Scientist: A tyrosine stands out on a helix of our target, the RteC protein from Bacteroidales, with charged residues close by. Both helices of our 68-residue minibinder reach it.

The target sequence is: MFLEVELALINKQMEYPKFFTFSAKTWKSILYLDLDKINYVDIMEIISSLFYLGCITTFDGKAIPLSQLAKGFERLFNFKFSDIYKKEEEVIKRRPMKLTGFLDRLREAIKRKSKDDGFQS

The starting binder is: SEERERLRKLLVGLTKLTDEVEELMIENAGDPEKLAKYKRIFEAILAEMVEIEKPRHAAIAAELAAAQ

In silico complex, binder last:
């Protein structure tokens, strides 16, 4: 199934090399992850939760695969997962007490800010 | 399991293919006919990947249940 599409793309590259030599002039984010404070499993926890919730779609509302969400985060924070799907499996297989550990940290950070600014009693 | 790993490798390969199709969409942004063609191919690959995720997650769940 997919070999035919791959061969067609390779053939296009050989026929029109001028079109395929243009690349790389892309927007680059100034954002990076502080790996002393978080790790890639923490980020994958966020990505996976958005994916399972089904709240991220194309403009016309179609579901997207996990890798599209992951690529968005990779581009925003200038890093690469070595294997997106293995990293997702690391999240799912965590023990129940740690399953949503990073999300819990995020929730507490919001609560603390709200309390410190006087919006909560 | 062999099925979970097969599906993962398939998704990795499809992910690489989406990268190549995206480059074609960028390179042909000024040609409405080619852009529409590559967009349809891109969307078809994404739809397939969405459908592959379902049995992959079922395979993960089966492995976790068997480990209990």
């Amino acid at each position: 199934m997919f070999l035919e599409v791959e061969l067609a793309l390779i053939n296009k590259q050989m026929e029109y090399p001028k079109f395929f030599t243009f690349s790389a002039k892309t927007w680059k984010s100034i954002l990076y992850l502080d790996l002393d404070k978080i790790n890639y499993v923490d980020i994958m926890e966020i990505i996976s939760s958005l994916f399972y919730l089904g709240c991220i779609t194309t403009f016309d509302g179609k579901a997207i695969p996990l890798s599209q969400l992951a690529k968005g985060f990779e581009r925003l924070f200038n890093f690469k997962f070595s294997d997106i799907y293995k990293k997702e499996e690391e999240v799912i297989k965590r023990r129940p007490m740690k399953l949503t550990g990073f999300l819990d940290r995020l929730r507490e950070a919001i609560k603390r800010k709200s309390k410190d600014d006087g919006f909560q009693s | 399991s062999e099925e979970r790993e097969r599906l993962r490798k398939l998704l990795v390969g499809l992910t690489k293919l989406t990268d190549e199709v995206e480059e074609l969409m960028i390179e042909n942004a000024g040609d409405p006919e080619k852009l529409a063609k590559y967009k349809r191919i891109f969307e078809a690959i994404l739809a397939e990947m969405v459908e592959i995720e379902k049995p992959r997650h079922a395979a993960i769940a089966a492995e976790l249940a068997a480990a209990q």

How do they meet?

Colleague: All the structures and binding effects here are computed, and none is measured. That tyrosine is the target's Tyr85, touched by binder Arg8, Leu11, Glu53 and Arg56. The binder's first helix also makes polar contacts with target Ser67 and Lys71, while its second lies across target Pro65 and runs on toward Glu88, Glu89 and Ile92. Each variant is compared with the template, meaning the best design so far.

Scientist: Take p.Glu20Ala. Binder Glu20, on the first helix, has no lasting contact with the target. What happens?

Colleague: Predicted binding is about the same, so the template stays. Alanine makes no contact either, though the pose shifts. The glutamate's charge appears dispensable.

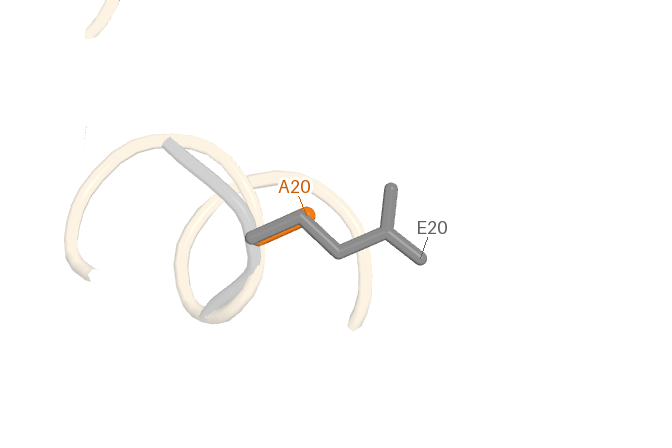
The p.Glu20Ala swap with the old binder overlaid on the new pose, old side chain gray and new orange; target residues, blue in close-ups, are too distant to draw here. Only one of the repeated predictions is pictured each time, with dashes for its possible hydrogen bonds; some don't hold up in repeat predictions, and the text doesn't count them.

Scientist: And p.Leu17Ile, on the same helix, where the leucine also lacks a steady contact?

Colleague: Computed binding holds level, and the swap is dropped. Isoleucine is similarly greasy and finds no partner. In a shifted pose, binder Glu53 reaches target Pro65 and moves off Glu88, without evident benefit.

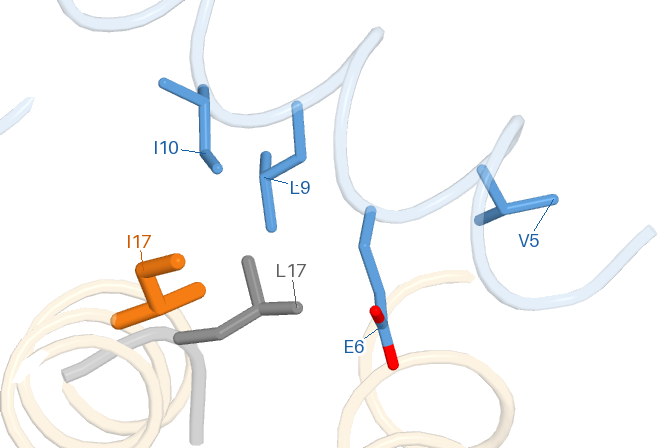
The p.Leu17Ile swap with target Val5, Glu6, Leu9 and Ile10.

Scientist: What about p.Glu48Leu? That glutamate sits on the second helix and holds nothing on the target.

Colleague: It brings a large predicted loss and is discarded. The variant has no reliable pose, so contacts cannot explain it. Perhaps replacing an exposed charge with a greasy group makes a competing face on the binder.

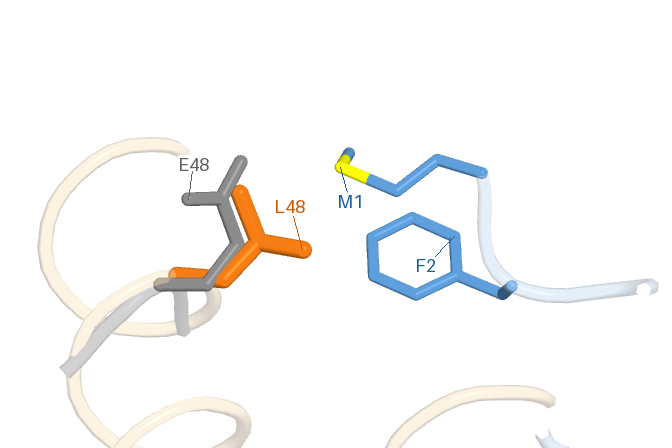
The p.Glu48Leu variant laid onto the template's pose, with target Met1 and Phe2.

Scientist: Now p.Glu53Phe. Binder Glu53, on the second helix, rests against target Phe51 and Tyr85, near the like charge of Glu88.

Colleague: This variant is predicted to bind far more weakly, and the template stands. No trustworthy placement emerges. An aromatic ring might seem suited to those aromatic neighbours, but it may be too bulky, or the site may need a polar group.

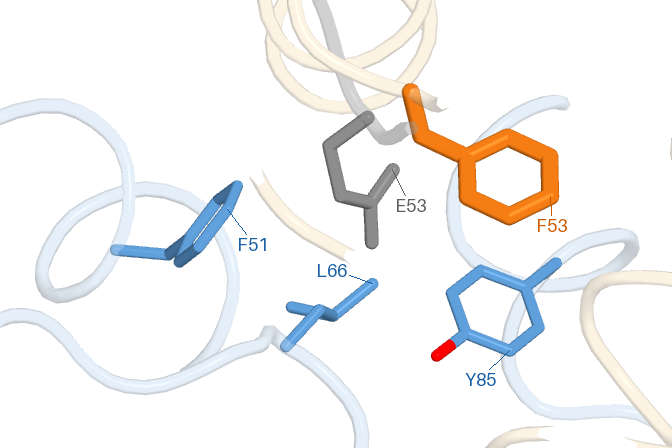
The p.Glu53Phe variant laid onto the template's pose, with target Phe51, Leu66 and Tyr85.

Scientist: Back at the unengaged Glu20, how does p.Glu20Leu fare?

Colleague: Computed binding goes down sharply, with no dependable pose, so Glu20 stays. Since alanine is tolerated, losing the charge is unlikely to be the cause. The larger hydrophobic side chain is the likelier culprit.

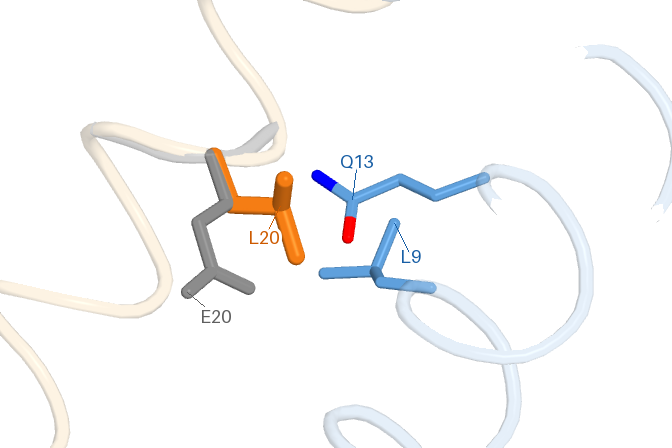
The p.Glu20Leu variant laid onto the template's pose, with target Leu9 and Gln13.

Scientist: Then p.Lys39Asp reverses a charge early in the second helix, where the lysine has no regular partner on the target.

Colleague: Predicted binding is stronger, and this becomes the template. Aspartate has no partner either, but the pose shifts and binder Val12 settles against target Tyr85. The effect looks indirect. Removing a positive charge may suit a site that includes target Lys62 and Lys71.

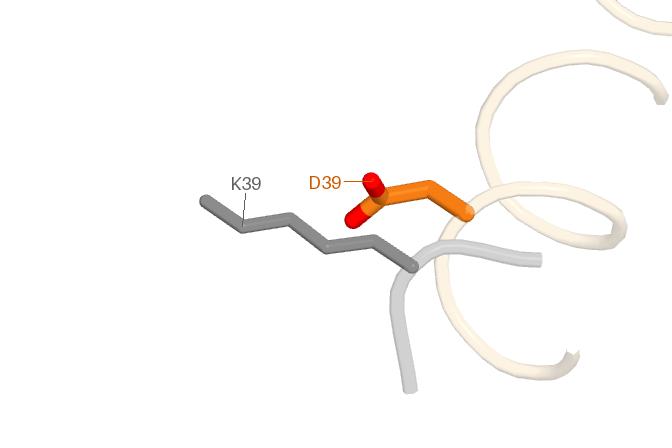
The p.Lys39Asp swap, with no target residue near enough to draw.

Scientist: What does p.Ile26Val do? Ile26, late in the first helix, leans on target Phe22 in this template.

Colleague: There is no clear predicted gain or loss, so isoleucine remains. The smaller valine meets target Lys25 instead as the pose adjusts, which suggests that this edge contact is interchangeable.

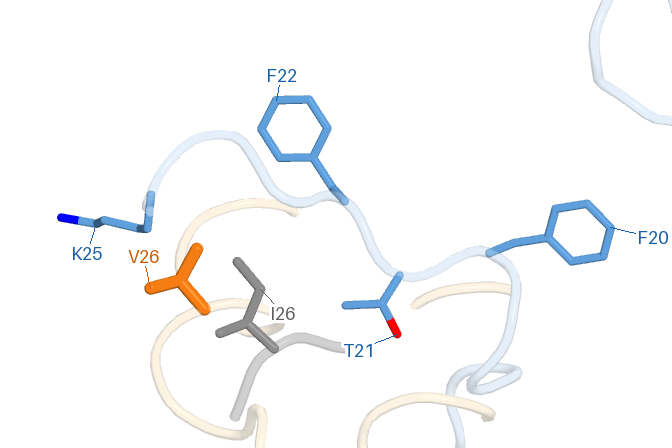
The p.Ile26Val swap with target Phe20, Thr21, Phe22 and Lys25.

Scientist: Consider p.Leu46Asn. Binder Leu46, on the second helix, lies against target Pro65 and Gln68.

Colleague: The variant is predicted to bind more tightly and takes over as the template. Asparagine keeps both neighbours. With a shift in pose, binder Thr15 regains its starting hydrogen bond to target Ser67, and Thr18 forms one to Gln68. A compact amide probably suits this polar patch better than leucine, letting the first helix seat well.

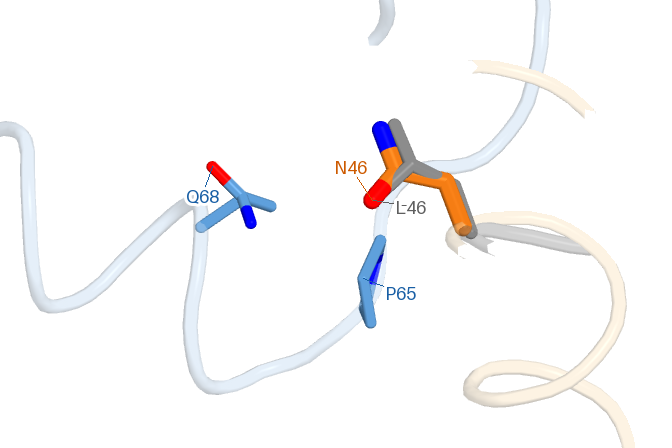
The p.Leu46Asn swap with target Pro65 and Gln68.

Scientist: How about p.Val12Ile, where the valine on the first helix touches target Tyr85?

Colleague: Predicted binding is essentially unchanged, and valine stays. Isoleucine touches the same ring, so its extra carbon seems to add nothing useful.

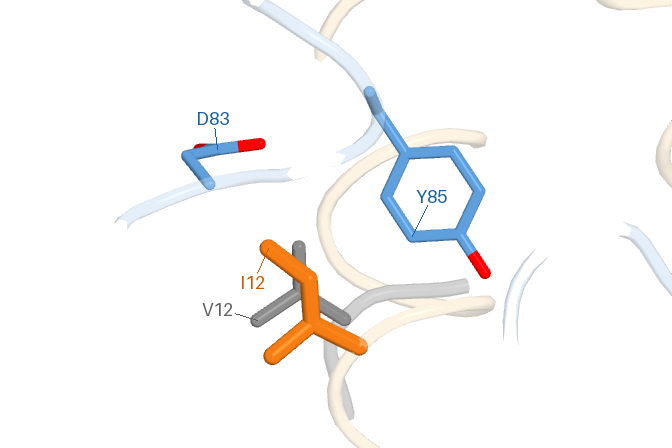
The p.Val12Ile swap with target Asp83 and Tyr85.

Scientist: And p.Arg56Tyr? On the second helix, Arg56 lies along target Tyr85 and forms salt bridges with Glu88 and Glu89.

Colleague: That is a predicted gain, carried into the template. Tyr56 gives up the salt bridges but fits against Tyr85 and Glu89, hydrogen bonding to the backbone of the former and to the latter. Binder Glu53 leaves target Phe51 and the like-charged Glu88, contacts Pro65 and Tyr85, and hydrogen bonds to Tyr85, while binder Val12 loses that ring. A rigid ring with a hydroxyl, plus the reseated Glu53, plausibly outweighs the exposed charge pairs.

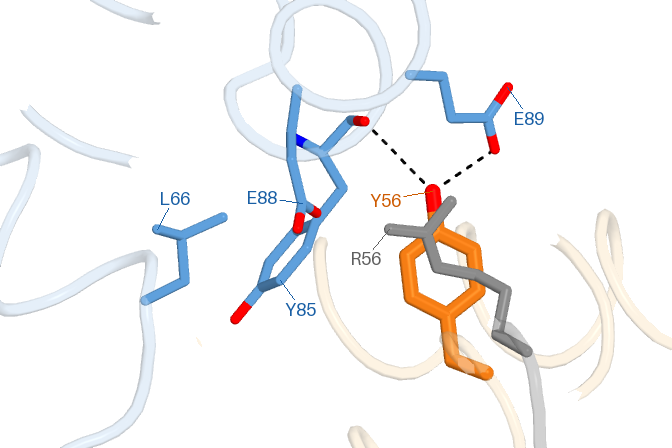
The p.Arg56Tyr swap with target Leu66, Tyr85, Glu88 and Glu89.

Scientist: In the loop between the binder's helices, Ala29 just grazes target Leu9. What comes of p.Ala29Ser?

Colleague: Computed binding hardly moves, and the swap is not kept. Serine has no steady contact, so that faint touch probably contributes little.

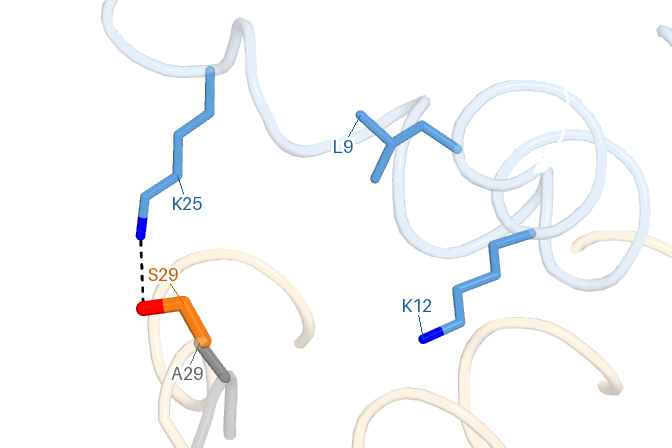
The p.Ala29Ser swap with target Leu9, Lys12 and Lys25.

Scientist: Take p.Thr18Lys. Binder Thr18, on the first helix, hydrogen bonds to target Gln68 and Lys71.

Colleague: Predicted binding is much weaker, so threonine stays. Lysine bonds to Ser67 and Gln68 but loses Lys71, and the pose shifts. Binder Phe42 now meets Gln68, yet Thr15 loses Ser67, and Asn46 loses a hydrogen bond it makes to Gln68 in the template. A long, positive side chain beside target Lys71 likely unsettles this network.

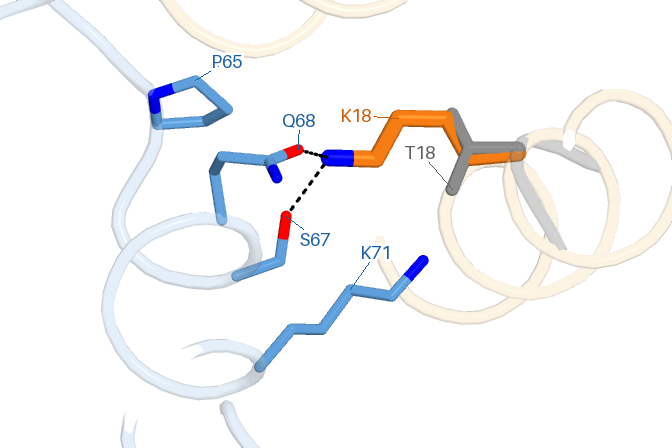
The p.Thr18Lys swap, old binder overlaid on the new pose, with target Pro65, Ser67, Gln68 and Lys71.

Scientist: What of p.Asp39Ser, given that binder Asp39 makes no steady contact?

Colleague: It is predicted to bind about as tightly, and aspartate is retained. The pose shifts, and serine is equally unengaged. The earlier gain here may therefore owe more to removing lysine than to adding a negative charge.

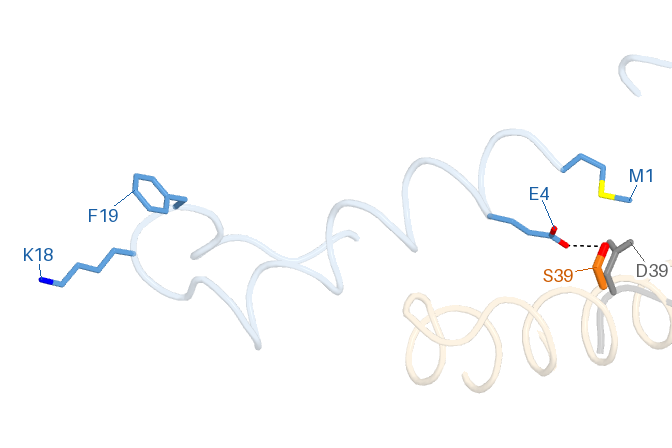
The p.Asp39Ser swap with target Met1, Glu4, Lys18 and Phe19.

Scientist: Now p.Glu53Met. In this template, Glu53 touches target Pro65 and Tyr85, and hydrogen bonds to Tyr85 and the Leu66 backbone.

Colleague: The predicted loss is large, and the template holds. Methionine nestles among target Phe51, Leu66 and Tyr85 but makes neither hydrogen bond. Binder Thr15 switches its bond from Ser67 to Tyr85, and Val12 returns to that ring. With both phenylalanine and the flexible methionine faring badly, this position seems to need a strong hydrogen-bond acceptor.

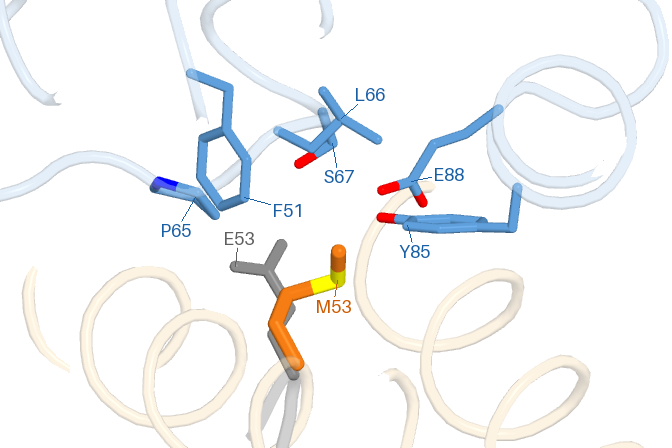
The p.Glu53Met swap with target Phe51, Pro65, Leu66, Ser67, Tyr85 and Glu88.

Scientist: And p.Thr18Asp, which puts an acid where threonine bonds to target Gln68 and Lys71?

Colleague: Computed binding goes down, so this swap is dropped. Aspartate keeps Gln68 but fails to pair with Lys71, despite the opposite charge. In the shifted pose, binder Phe42 meets Gln68 and Met49 meets Tyr85, but Asn46 again loses its bond to Gln68. Either charge breaks these same links, suggesting that threonine's small, neutral hydroxyl fits best.

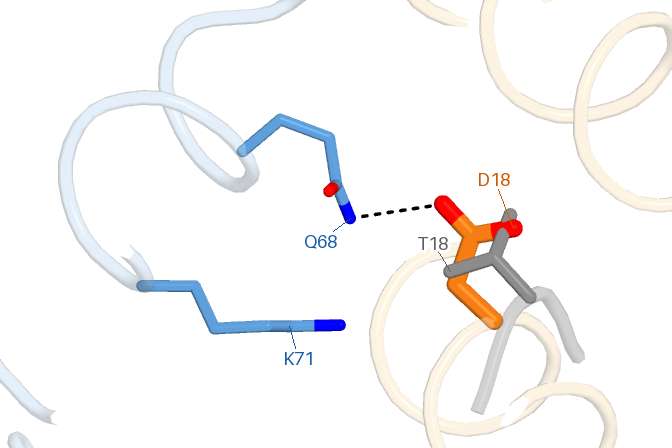
The p.Thr18Asp swap with target Gln68 and Lys71.

Scientist: Toward the end of the second helix, Ile60 sits against target Glu89 and Ile92. What follows from p.Ile60Leu?

Colleague: Predicted binding is comparable, and isoleucine stays. Leucine keeps the same partners. Binder Leu64 picks up Ile92, while Glu63 loses its salt bridge to target Lys93. Either branching pattern appears to serve.

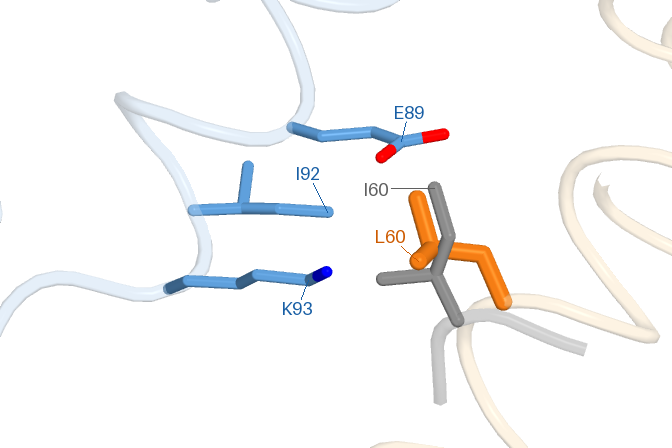
The p.Ile60Leu swap with target Glu89, Ile92 and Lys93.

Scientist: What about p.Leu35Thr? Leu35, near the start of the second helix, only brushes target Phe19.

Colleague: Computed binding stays roughly where it is, leaving the template unchanged. Threonine loses that touch, and binder Phe42 meets target Gln68, with no apparent net effect.

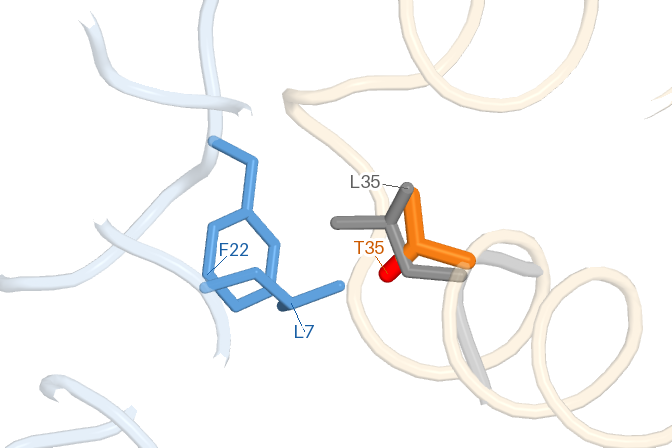
The p.Leu35Thr swap, old binder overlaid on the new pose, with target Leu7 and Phe22.

Scientist: And p.Leu35Met, replacing the same leucine at the edge of target Phe19?

Colleague: The predicted change is negligible, so leucine remains. Methionine finds no lasting contact. Since polar and greasy replacements fare alike, the position probably matters little to the interface.

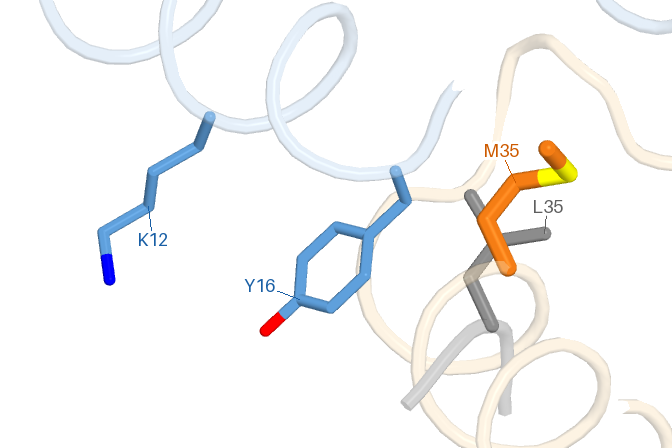
The p.Leu35Met swap with target Lys12 and Tyr16.

Scientist: How does p.Gly30Leu fare? Gly30 is in the binder's loop, with no steady hold on the target.

Colleague: This variant is predicted to bind much as the template does, and is not adopted. The pose shifts, but the added side chain gains no purchase on the target.

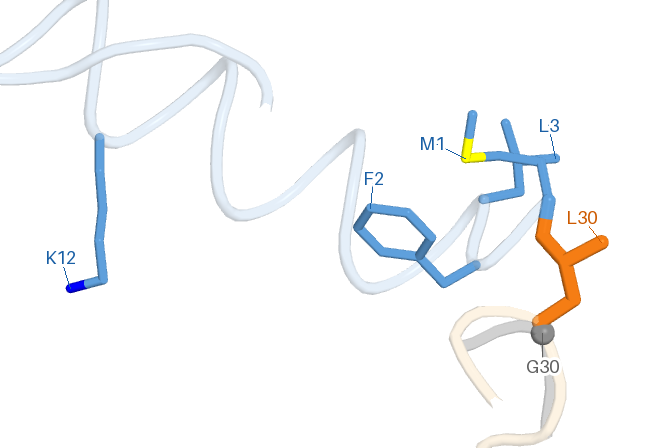
The p.Gly30Leu swap with target Met1, Phe2, Leu3 and Lys12.

Scientist: Which design is best overall?

Colleague: The one carrying p.Lys39Asp + p.Leu46Asn + p.Arg56Tyr. Its predicted binding is far stronger than the starting binder's, and its interface is modelled with confidence.

Its sequence is: SEERERLRKLLVGLTKLTDEVEELMIENAGDPEKLAKYDRIFEAINAEMVEIEKPYHAAIAAELAAAQ

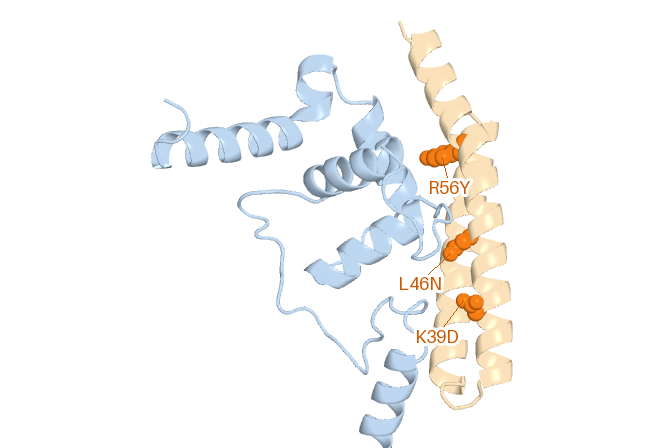
The whole final complex, target pale blue and binder pale orange, with side chains that differ from the start as orange spheres.

Scientist: So what does this target want from a binder?

Colleague: The predictions favor surrounding target Tyr85 with both packing and hydrogen bonds: an aromatic ring with a hydroxyl at binder position 56, and glutamate at 53, which also reaches the target's Leu66 backbone. Around target Ser67, Gln68 and Lys71, they favor small, neutral, polar side chains, as in binder Thr15, Thr18 and Asn46.

Hydrophobic contacts come from binder Leu11 on Tyr85, Met49 and Val50 on Pro65, and isoleucine or leucine at 60 on Ile92. Salt bridges join binder Arg4 to target Glu89, Arg8 to Asp83, Asp19 and Glu22 to Lys71, Glu43 to Lys62, and Glu63 to Lys93. Apart from position 60, none of these is swapped, so their individual worth is unknown.

The predictions argue against hydrophobic replacements at binder position 53, either charge at 18, lysine at 39, and leucine at 20 or 48, even though those last three positions make no steady contact with the target.